Nanobody substitutions against a Microvirga VbhA domain protein

The target is the antitoxin VbhA domain-containing protein from Microvirga.

Target sequence: MTYSRDTTAISEITGQAVNTWSEEWQHECEARAVLKMSKEERDRFFNGKKDADGKTIDRGVISIRGLKSAEQIRTTVERMQVARG

Starting nanobody sequence: QVQLVETGGGLVQPGGSLRLSCTASGFTDDDYDENWVRQAPGKGLEWLSGIFHHGSLRYYADSVKGRFTISRDNAKNTLYLQMNSLQPDDTAVYFCAKKVYYDDDDSEDDESFKYWGQGTQVTVSS

In silico complex, binder last:
Amino acid sequence: MTYSRDTTAISEITGQAVNTWSEEWQHECEARAVLKMSKEERDRFFNGKKDADGKTIDRGVISIRGLKSAEQIRTTVERMQVARG
Amino acid sequence: QVQLVETGGGLVQPGGSLRLSCTASGFTDDDYDENWVRQAPGKGLEWLSGIFHHGSLRYYADSVKGRFTISRDNAKNTLYLQMNSLQPDDTAVYFCAKKVYYDDDDSEDDESFKYWGQGTQVTVSS
Repeated sequence: MTYSRDTTAISEITGQAVNTWSEEWQHECEARAVLKMSKEERDRFFNGKKDADGKTIDRGVISIRGLKSAEQIRTTVERMQVARG
Repeated sequence: QVQLVETGGGLVQPGGSLRLSCTASGFTDDDYDENWVRQAPGKGLEWLSGIFHHGSLRYYADSVKGRFTISRDNAKNTLYLQMNSLQPDDTAVYFCAKKVYYDDDDSEDDESFKYWGQGTQVTVSS
């Protein structure tokens, strides 16, 4: 079984090469997944979901990772949208 | 000592299914992102799916959405990836990875994921 940790890809956001094993690349991949979500899915991703009794069904990214991390994701998604035109 | 071990790889025909397992040991029960990624021959690492905090939120790359399902057995401390409708383009080494949140600003590592398995080979070929 063969793999390599020195592989690169071109960032859709910056147009420059990024190591595909880097945190930057993983954040870009996450942003790409968020962009493909419907409005309802994206809201659930960030804010979670509660049932009719107010009990938490899903914890969202804000609850799990914190607001700072959630804003970083939002910024990356916005940058990707701008880069796509 | 923290360890992740992937199993379940192998040779399968196009249209077939496989289930990968990732067994973790040495971890405390913290808030981790658990993920599956893969690297096809000569290609860069592709992120496939993530699962938060004991299975409360799951998400997928568009390339596998609808075909792959991430899940977790908390009693066995095992992460799964169910792969259906496999095609030759799914041939790769598959890794499980855990991402740690750095509240203490202790993220000096040069990788996005803190812990990795050794990988398991999946080959889709007639």

All structures and outcomes described here are computed predictions, plausible but not verified by measurement.

1. With Y101Q, the modelled complex seems about as tightly bound as with the starting design, which remains the reference. In the binder's CDR3, Tyr101 lies against target Arg65 and hydrogen-bonds to it. Glutamine gives this up and touches target Ile64 instead, while binder Asp31 gains a salt bridge to target Arg59. Either the changes offset each other or the tyrosine contributes little.

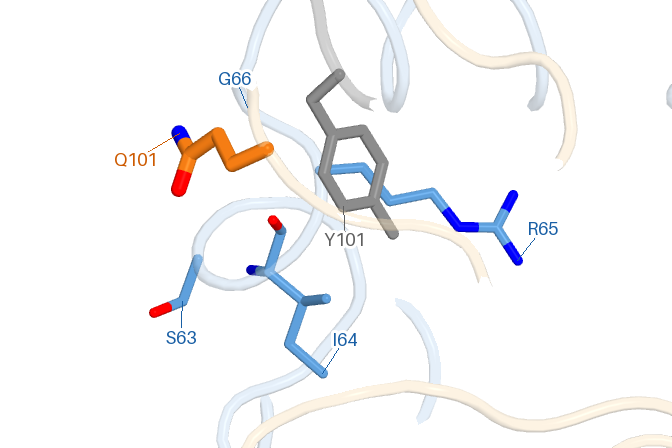
Y101Q beside target Ile64 and Arg65, with the old side chain gray, the new one orange and target residues blue. Only one of the repeated predictions is pictured each time, with dashes for its possible hydrogen bonds; the text follows the consensus of the predictions, so the two can differ.

2. Carrying G55S, the binder is predicted to bind better than the reference. Gly55 in CDR2 has no stable contact, whereas serine hydrogen-bonds to the backbone of target Arg59. Nearby, the backbone of binder Ser56 bonds to target Asp58, and binder Asp31 reaches target Arg59 and Ile64. The small polar side chain may help seat CDR2 along this target loop. This candidate becomes the reference.

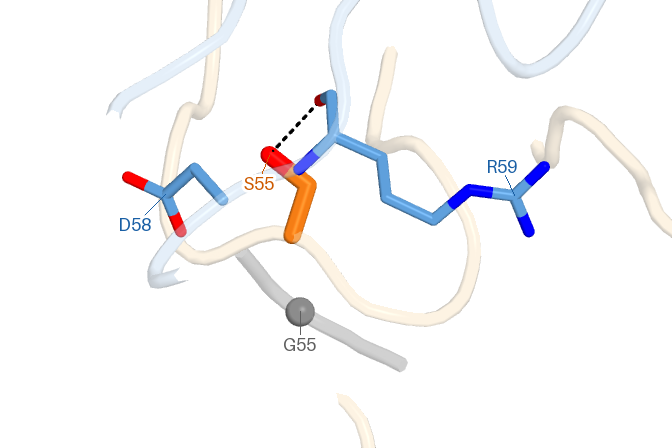
G55S near target Asp58 and Arg59, with the old binder superimposed on the new pose.

3. The prediction for F52R with K114A is a large setback. Phe52 in CDR2 rests on a hydrophobic patch formed by target Phe45, Val61 and Ile64. Arginine still reaches these residues and adds bonds to the target backbone, but brings a charge into nonpolar surroundings. In CDR3, alanine removes Lys114's salt bridge to target Glu23 and hydrogen bond to target Gln26. This candidate alone cannot apportion the loss.

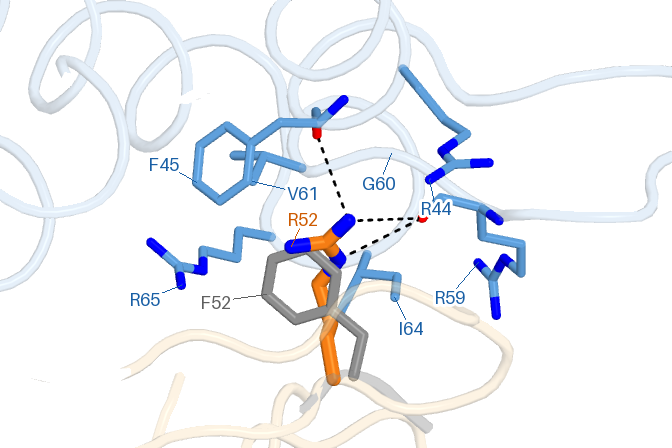
F52R among target Phe45, Arg59, Val61 and Ile64.

4. With D31E and S56K, the modelled complex seems more loosely bound. In CDR1, glutamate keeps Asp31's salt bridge to target Arg59 but loses its contact with target Ile64. In CDR2, lysine keeps the backbone bond to target Asp58, but drops Ser56's side-chain hydrogen bond and forms no salt bridge in return. Either loss could matter.

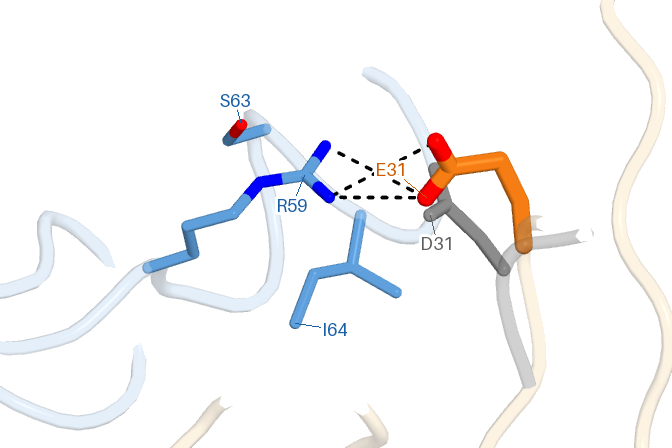
D31E beside target Arg59, Ser63 and Ile64.

5. Carrying Y101D, the binder is expected to bind much like the reference, which stays unchanged. Aspartate loses the tyrosine's packing and hydrogen bond with target Arg65 and finds no lasting partner, despite its complementary charge. Binder His54 meanwhile gains contact with target Arg59. Together with Y101Q, this suggests that the ring at this CDR3 position is dispensable.

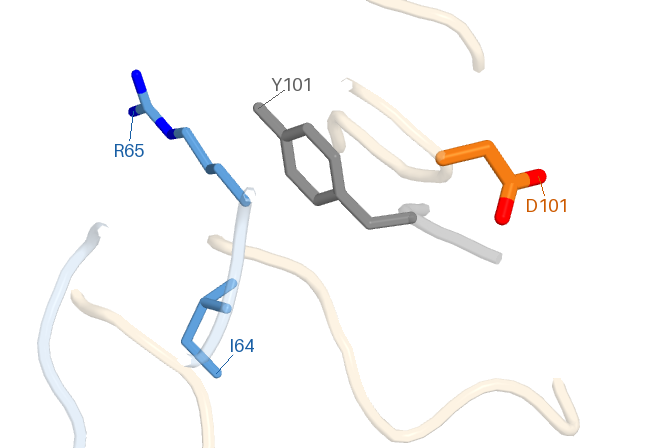
Y101D beside target Ile64 and Arg65.

6. For E108F, the computed result is a large setback. Glu108 in CDR3 lies against target Lys68, while phenylalanine instead makes a backbone-to-backbone hydrogen bond with target Glu23. Binder Asp31 also loses contact with target Ile64. The change of partner suggests that the bulky hydrophobic residue rearranges the loop, though the contacts do not explain so large a loss.

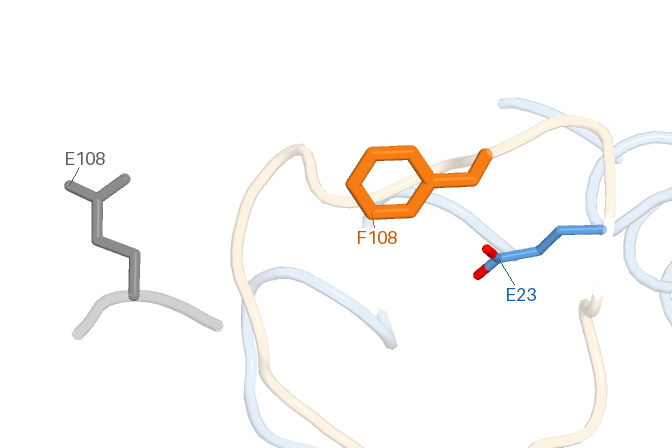
E108F near target Glu23, with the old binder superimposed on the new pose.

7. With F52E, the predicted complex seems far more loosely bound. Glutamate forms a salt bridge with target Arg65 and still touches Ile64, but leaves target Phe45 and Val61 and sits near the like charge of target Glu30. Binder Tyr59 also loses its hydrogen bond to that glutamate. A new salt bridge apparently cannot make up for the ring's hydrophobic packing.

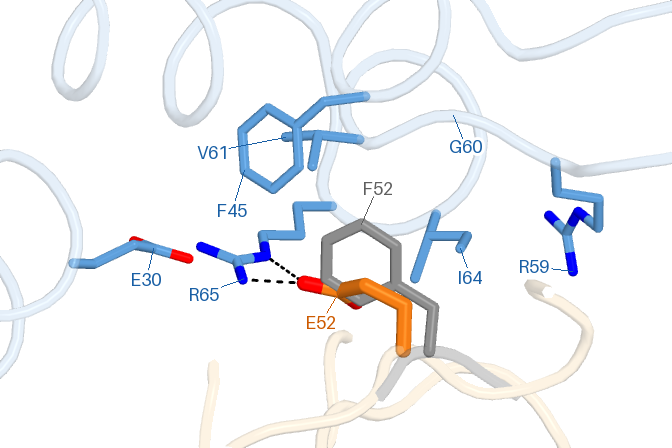
F52E among target Glu30, Phe45, Val61, Ile64 and Arg65.

8. Carrying S56G, the binder is predicted to bind worse than the reference. Ser56 holds target Asp58 through both backbone and side-chain hydrogen bonds, whereas glycine only grazes it. Removing the hydroxyl and making the backbone more flexible probably loosens this part of CDR2. Since the substitution comes alone, it points to position 56 as a real contributor in the model.

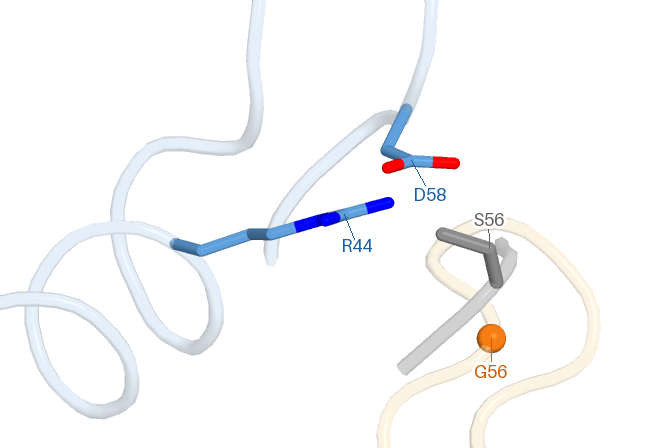
S56G beside target Arg44 and Asp58.

9. F52R with Y101R amounts to a large predicted setback. Binder Arg52 keeps the phenylalanine's contacts with target Phe45, Val61 and Ile64, but places its positive charge near target Arg65. Binder Arg101 loses the tyrosine's hold on that same residue. Because losing that hold is tolerated in earlier candidates, position 52 is the likelier cause, although the pair does not isolate it.

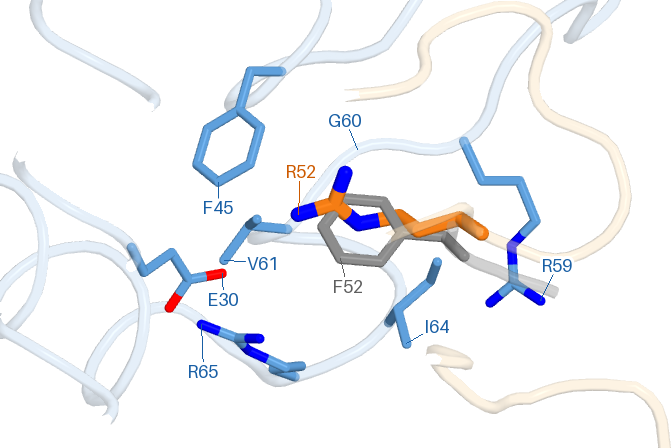
F52R among target Phe45, Val61, Ile64 and Arg65.

10. With E108D and K114P, both in CDR3, the modelled complex seems more tightly bound. The shorter Asp108 only brushes target Lys68, and proline gives up Lys114's bonds to target Glu23 and Gln26, so the local contacts do not explain the gain. Elsewhere, binder His54 gains packing and a backbone bond with target Arg59, and binder Tyr101 reaches target Ile64. Proline may stiffen the loop usefully, but neither substitution can be credited alone. Both join G55S in the new reference.

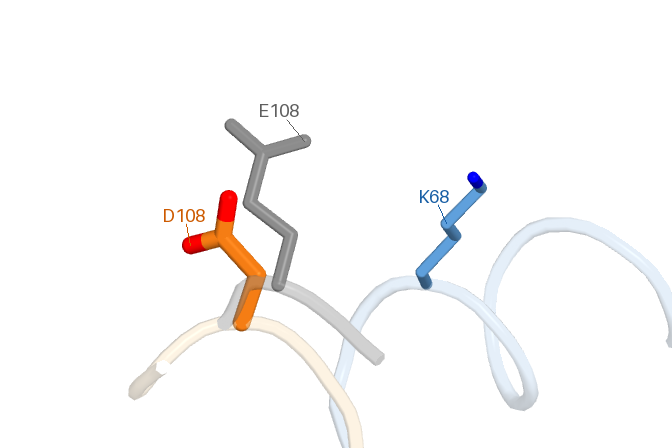
E108D beside target Lys68.

11. Carrying D33E and Y59E, the binder is expected to bind far worse than the reference. Beforehand, Asp33 in CDR1 pairs with target Arg65, while Tyr59 in CDR2 hydrogen-bonds to target Glu30 and lies against target Met37 and Phe45. The candidate cannot be placed reliably, so its contacts are unknown. Replacing an aromatic ring with an acid beside target Glu30 is a plausible cause, but D33E may share the blame.

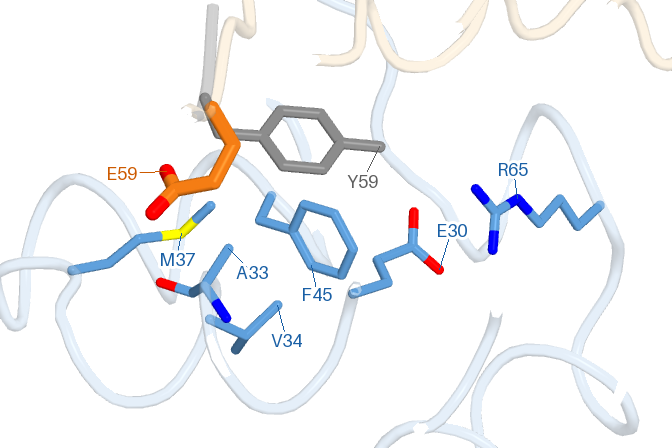
Y59E overlaid on the earlier design's pose, near target Glu30, Met37, Phe45 and Arg65.

12. The prediction for Y59K with Y101W is a setback. Binder Lys59 keeps contact with target Met37 and Phe45 and turns the hydrogen bond to target Glu30 into a salt bridge, but it also approaches target Arg65. Binder Trp101 adds contact with target Ser69 and loses the hydrogen bond to target Arg65. With opposite target charges so close to binder position 59, a neutral side chain may suit it better than either charge.

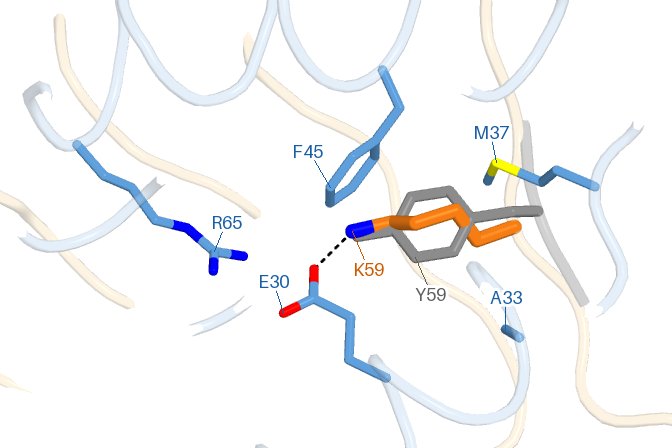
Y59K among target Glu30, Met37, Phe45 and Arg65.

13. With F52E and S112Y, the computed complex seems far more loosely bound. Binder Glu52 again abandons target Phe45 and Val61, pairing with target Arg65 while sitting close to target Glu30. In CDR3, tyrosine turns Ser112's faint contact with target Glu23 into packing and a hydrogen bond. F52E is damaging enough alone to account for the result, so the value of Tyr112 stays open.

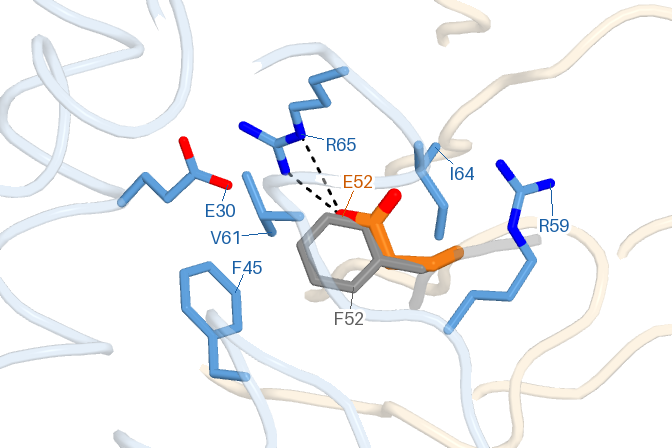
F52E among target Glu30, Phe45, Val61 and Arg65.

14. Carrying F52R and S56N, the binder is predicted to bind far worse than the reference. Binder Arg52 bonds to the backbone of target Phe45, but loses target Val61 and lies near the like charge of Arg65. Binder Asn56 retains only the backbone bond to target Asp58, and binder His54 lets go of target Arg59. CDR2 appears to suffer at both the hydrophobic patch and the neighboring loop.

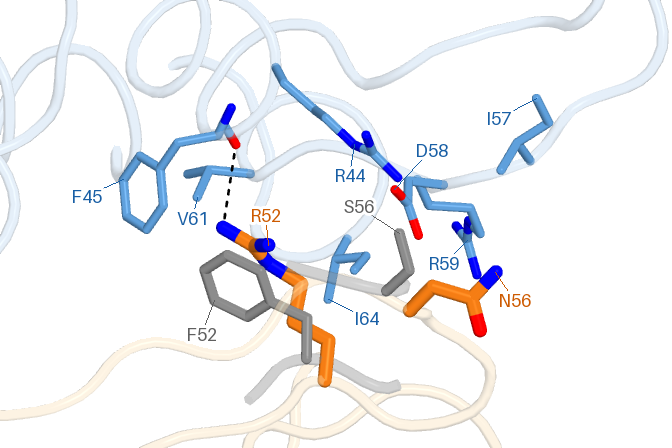
F52R and S56N near target Phe45, Asp58, Arg59 and Val61.

15. For S56R with Y101W, the computed result is a setback. Binder Arg56 keeps the backbone bond to target Asp58, replaces serine's side-chain bond with a salt bridge and touches target Ile57. However, binder His54 loses its backbone bond to target Arg59, and binder Trp101 reaches target Ser69 while losing target Ile64 and the hydrogen bond to Arg65. The long arginine may disturb the loop pairing, or the tryptophan may fit poorly.

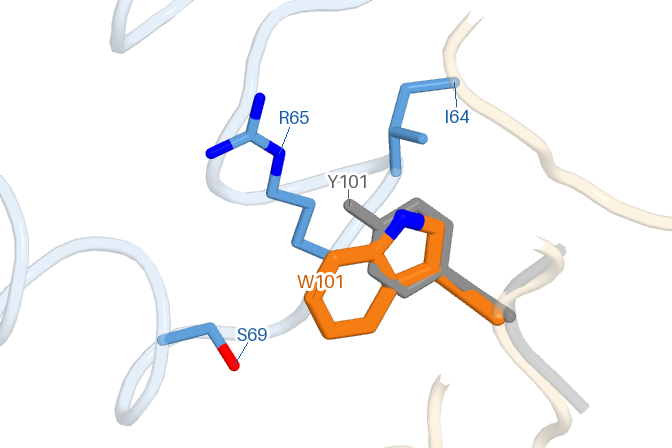
Y101W beside target Ile64, Arg65 and Ser69.

16. With F52R alone, the modelled complex seems far more loosely bound. Arginine bonds to the backbone of target Arg59 and lies along target Gly60, Val61 and Ile64, but no longer touches target Phe45. Binder Tyr59 also loses its packing and hydrogen bond with target Glu30. F52R is therefore sufficient for a large loss, which supports the inference that this site prefers an uncharged ring to either charge.

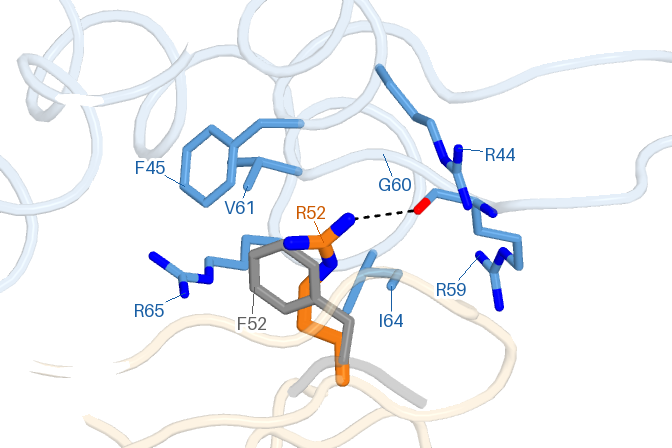
F52R among target Phe45, Arg59, Gly60, Val61 and Ile64.

17. Carrying H54G and S56H, the binder is predicted to bind better than the reference. In CDR2, Gly54 loses the histidine's packing against target Arg59 but keeps the backbone bond. His56 preserves serine's backbone and side-chain bonds to target Asp58 and adds packing against it. The backbone of binder Asp30 now bonds to target Arg59, and binder Phe52 extends to target Gly60 and Ile64. The pair may let the loops fit more closely, though their shares are unknown. Both are carried forward.

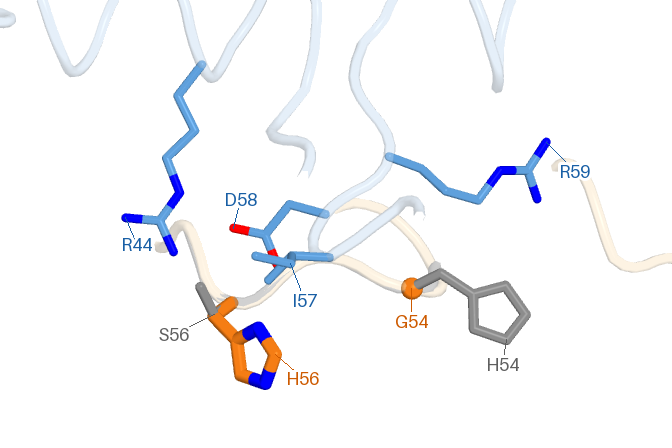
S56H and H54G near target Ile57, Asp58 and Arg59.

18. G54D with L57E amounts to a large predicted setback. In the reference's CDR2, Gly54 pairs with the backbone of target Arg59, and Leu57 rests against target Arg44 and Phe45. No dependable binding arrangement emerges for the candidate, so any explanation is tentative. Glutamate may spoil the hydrophobic contact, or aspartate may disfavor a backbone shape that the loop needs.

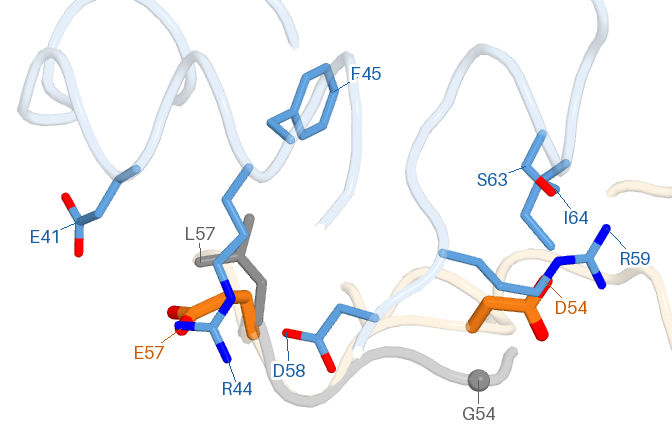
L57E and G54D overlaid on the earlier design's pose, near target Arg44, Phe45 and Arg59.

The best design overall is candidate 17, which carries H54G, G55S, S56H, E108D and K114P. It is predicted to bind far better than the starting nanobody, and its interface is modelled with confidence.

Final sequence: QVQLVETGGGLVQPGGSLRLSCTASGFTDDDYDENWVRQAPGKGLEWLSGIFHGSHLRYYADSVKGRFTISRDNAKNTLYLQMNSLQPDDTAVYFCAKKVYYDDDDSDDDESFPYWGQGTQVTVSS

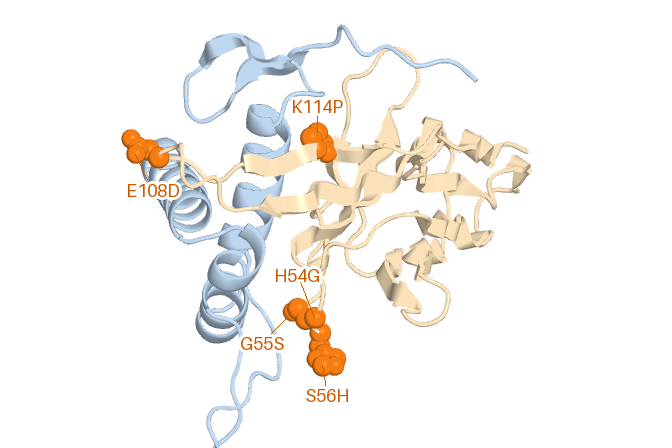
The whole final complex, with the target pale blue, the binder pale orange and side chains that differ from the start as orange spheres.

The predictions favor a binder whose CDR2 covers the target's hydrophobic patch with uncharged side chains. The firmest case is binder Phe52, against target Phe45, Val61 and Ile64, where arginine and glutamate each cost heavily despite new polar bonds. Binder Leu57 and Tyr59 also touch target Phe45, and the tyrosine hydrogen-bonds to target Glu30. Charges at these positions look best avoided, although that evidence comes only from paired substitutions.

Along target Asp58 and Arg59, the predictions favor backbone pairing supported by polar side chains. Binder Gly54 supplies a backbone bond, Ser55 ends up resting against target Asp58, and serine or histidine at binder position 56 hydrogen-bonds to that aspartate. Glycine at 56 is unfavorable, as are the candidates with lysine or arginine there. In CDR1, Asp31 and Asp33 complement target Arg59 and Arg65.

In CDR3, the predictions favor Asp108 together with Pro114, disfavor phenylalanine at 108 and tolerate glutamine or aspartate at 101. Binder Lys99 pairs with target Glu23, and framework residues including Gln39, Leu45, Trp47, Phe95 and Trp116 cover the surface around target Tyr3, Trp21 and Cys29, but their importance is untested. Overall, preserving hydrophobic packing and the fit between the loops is expected to serve binding better than adding a charge to gain a salt bridge.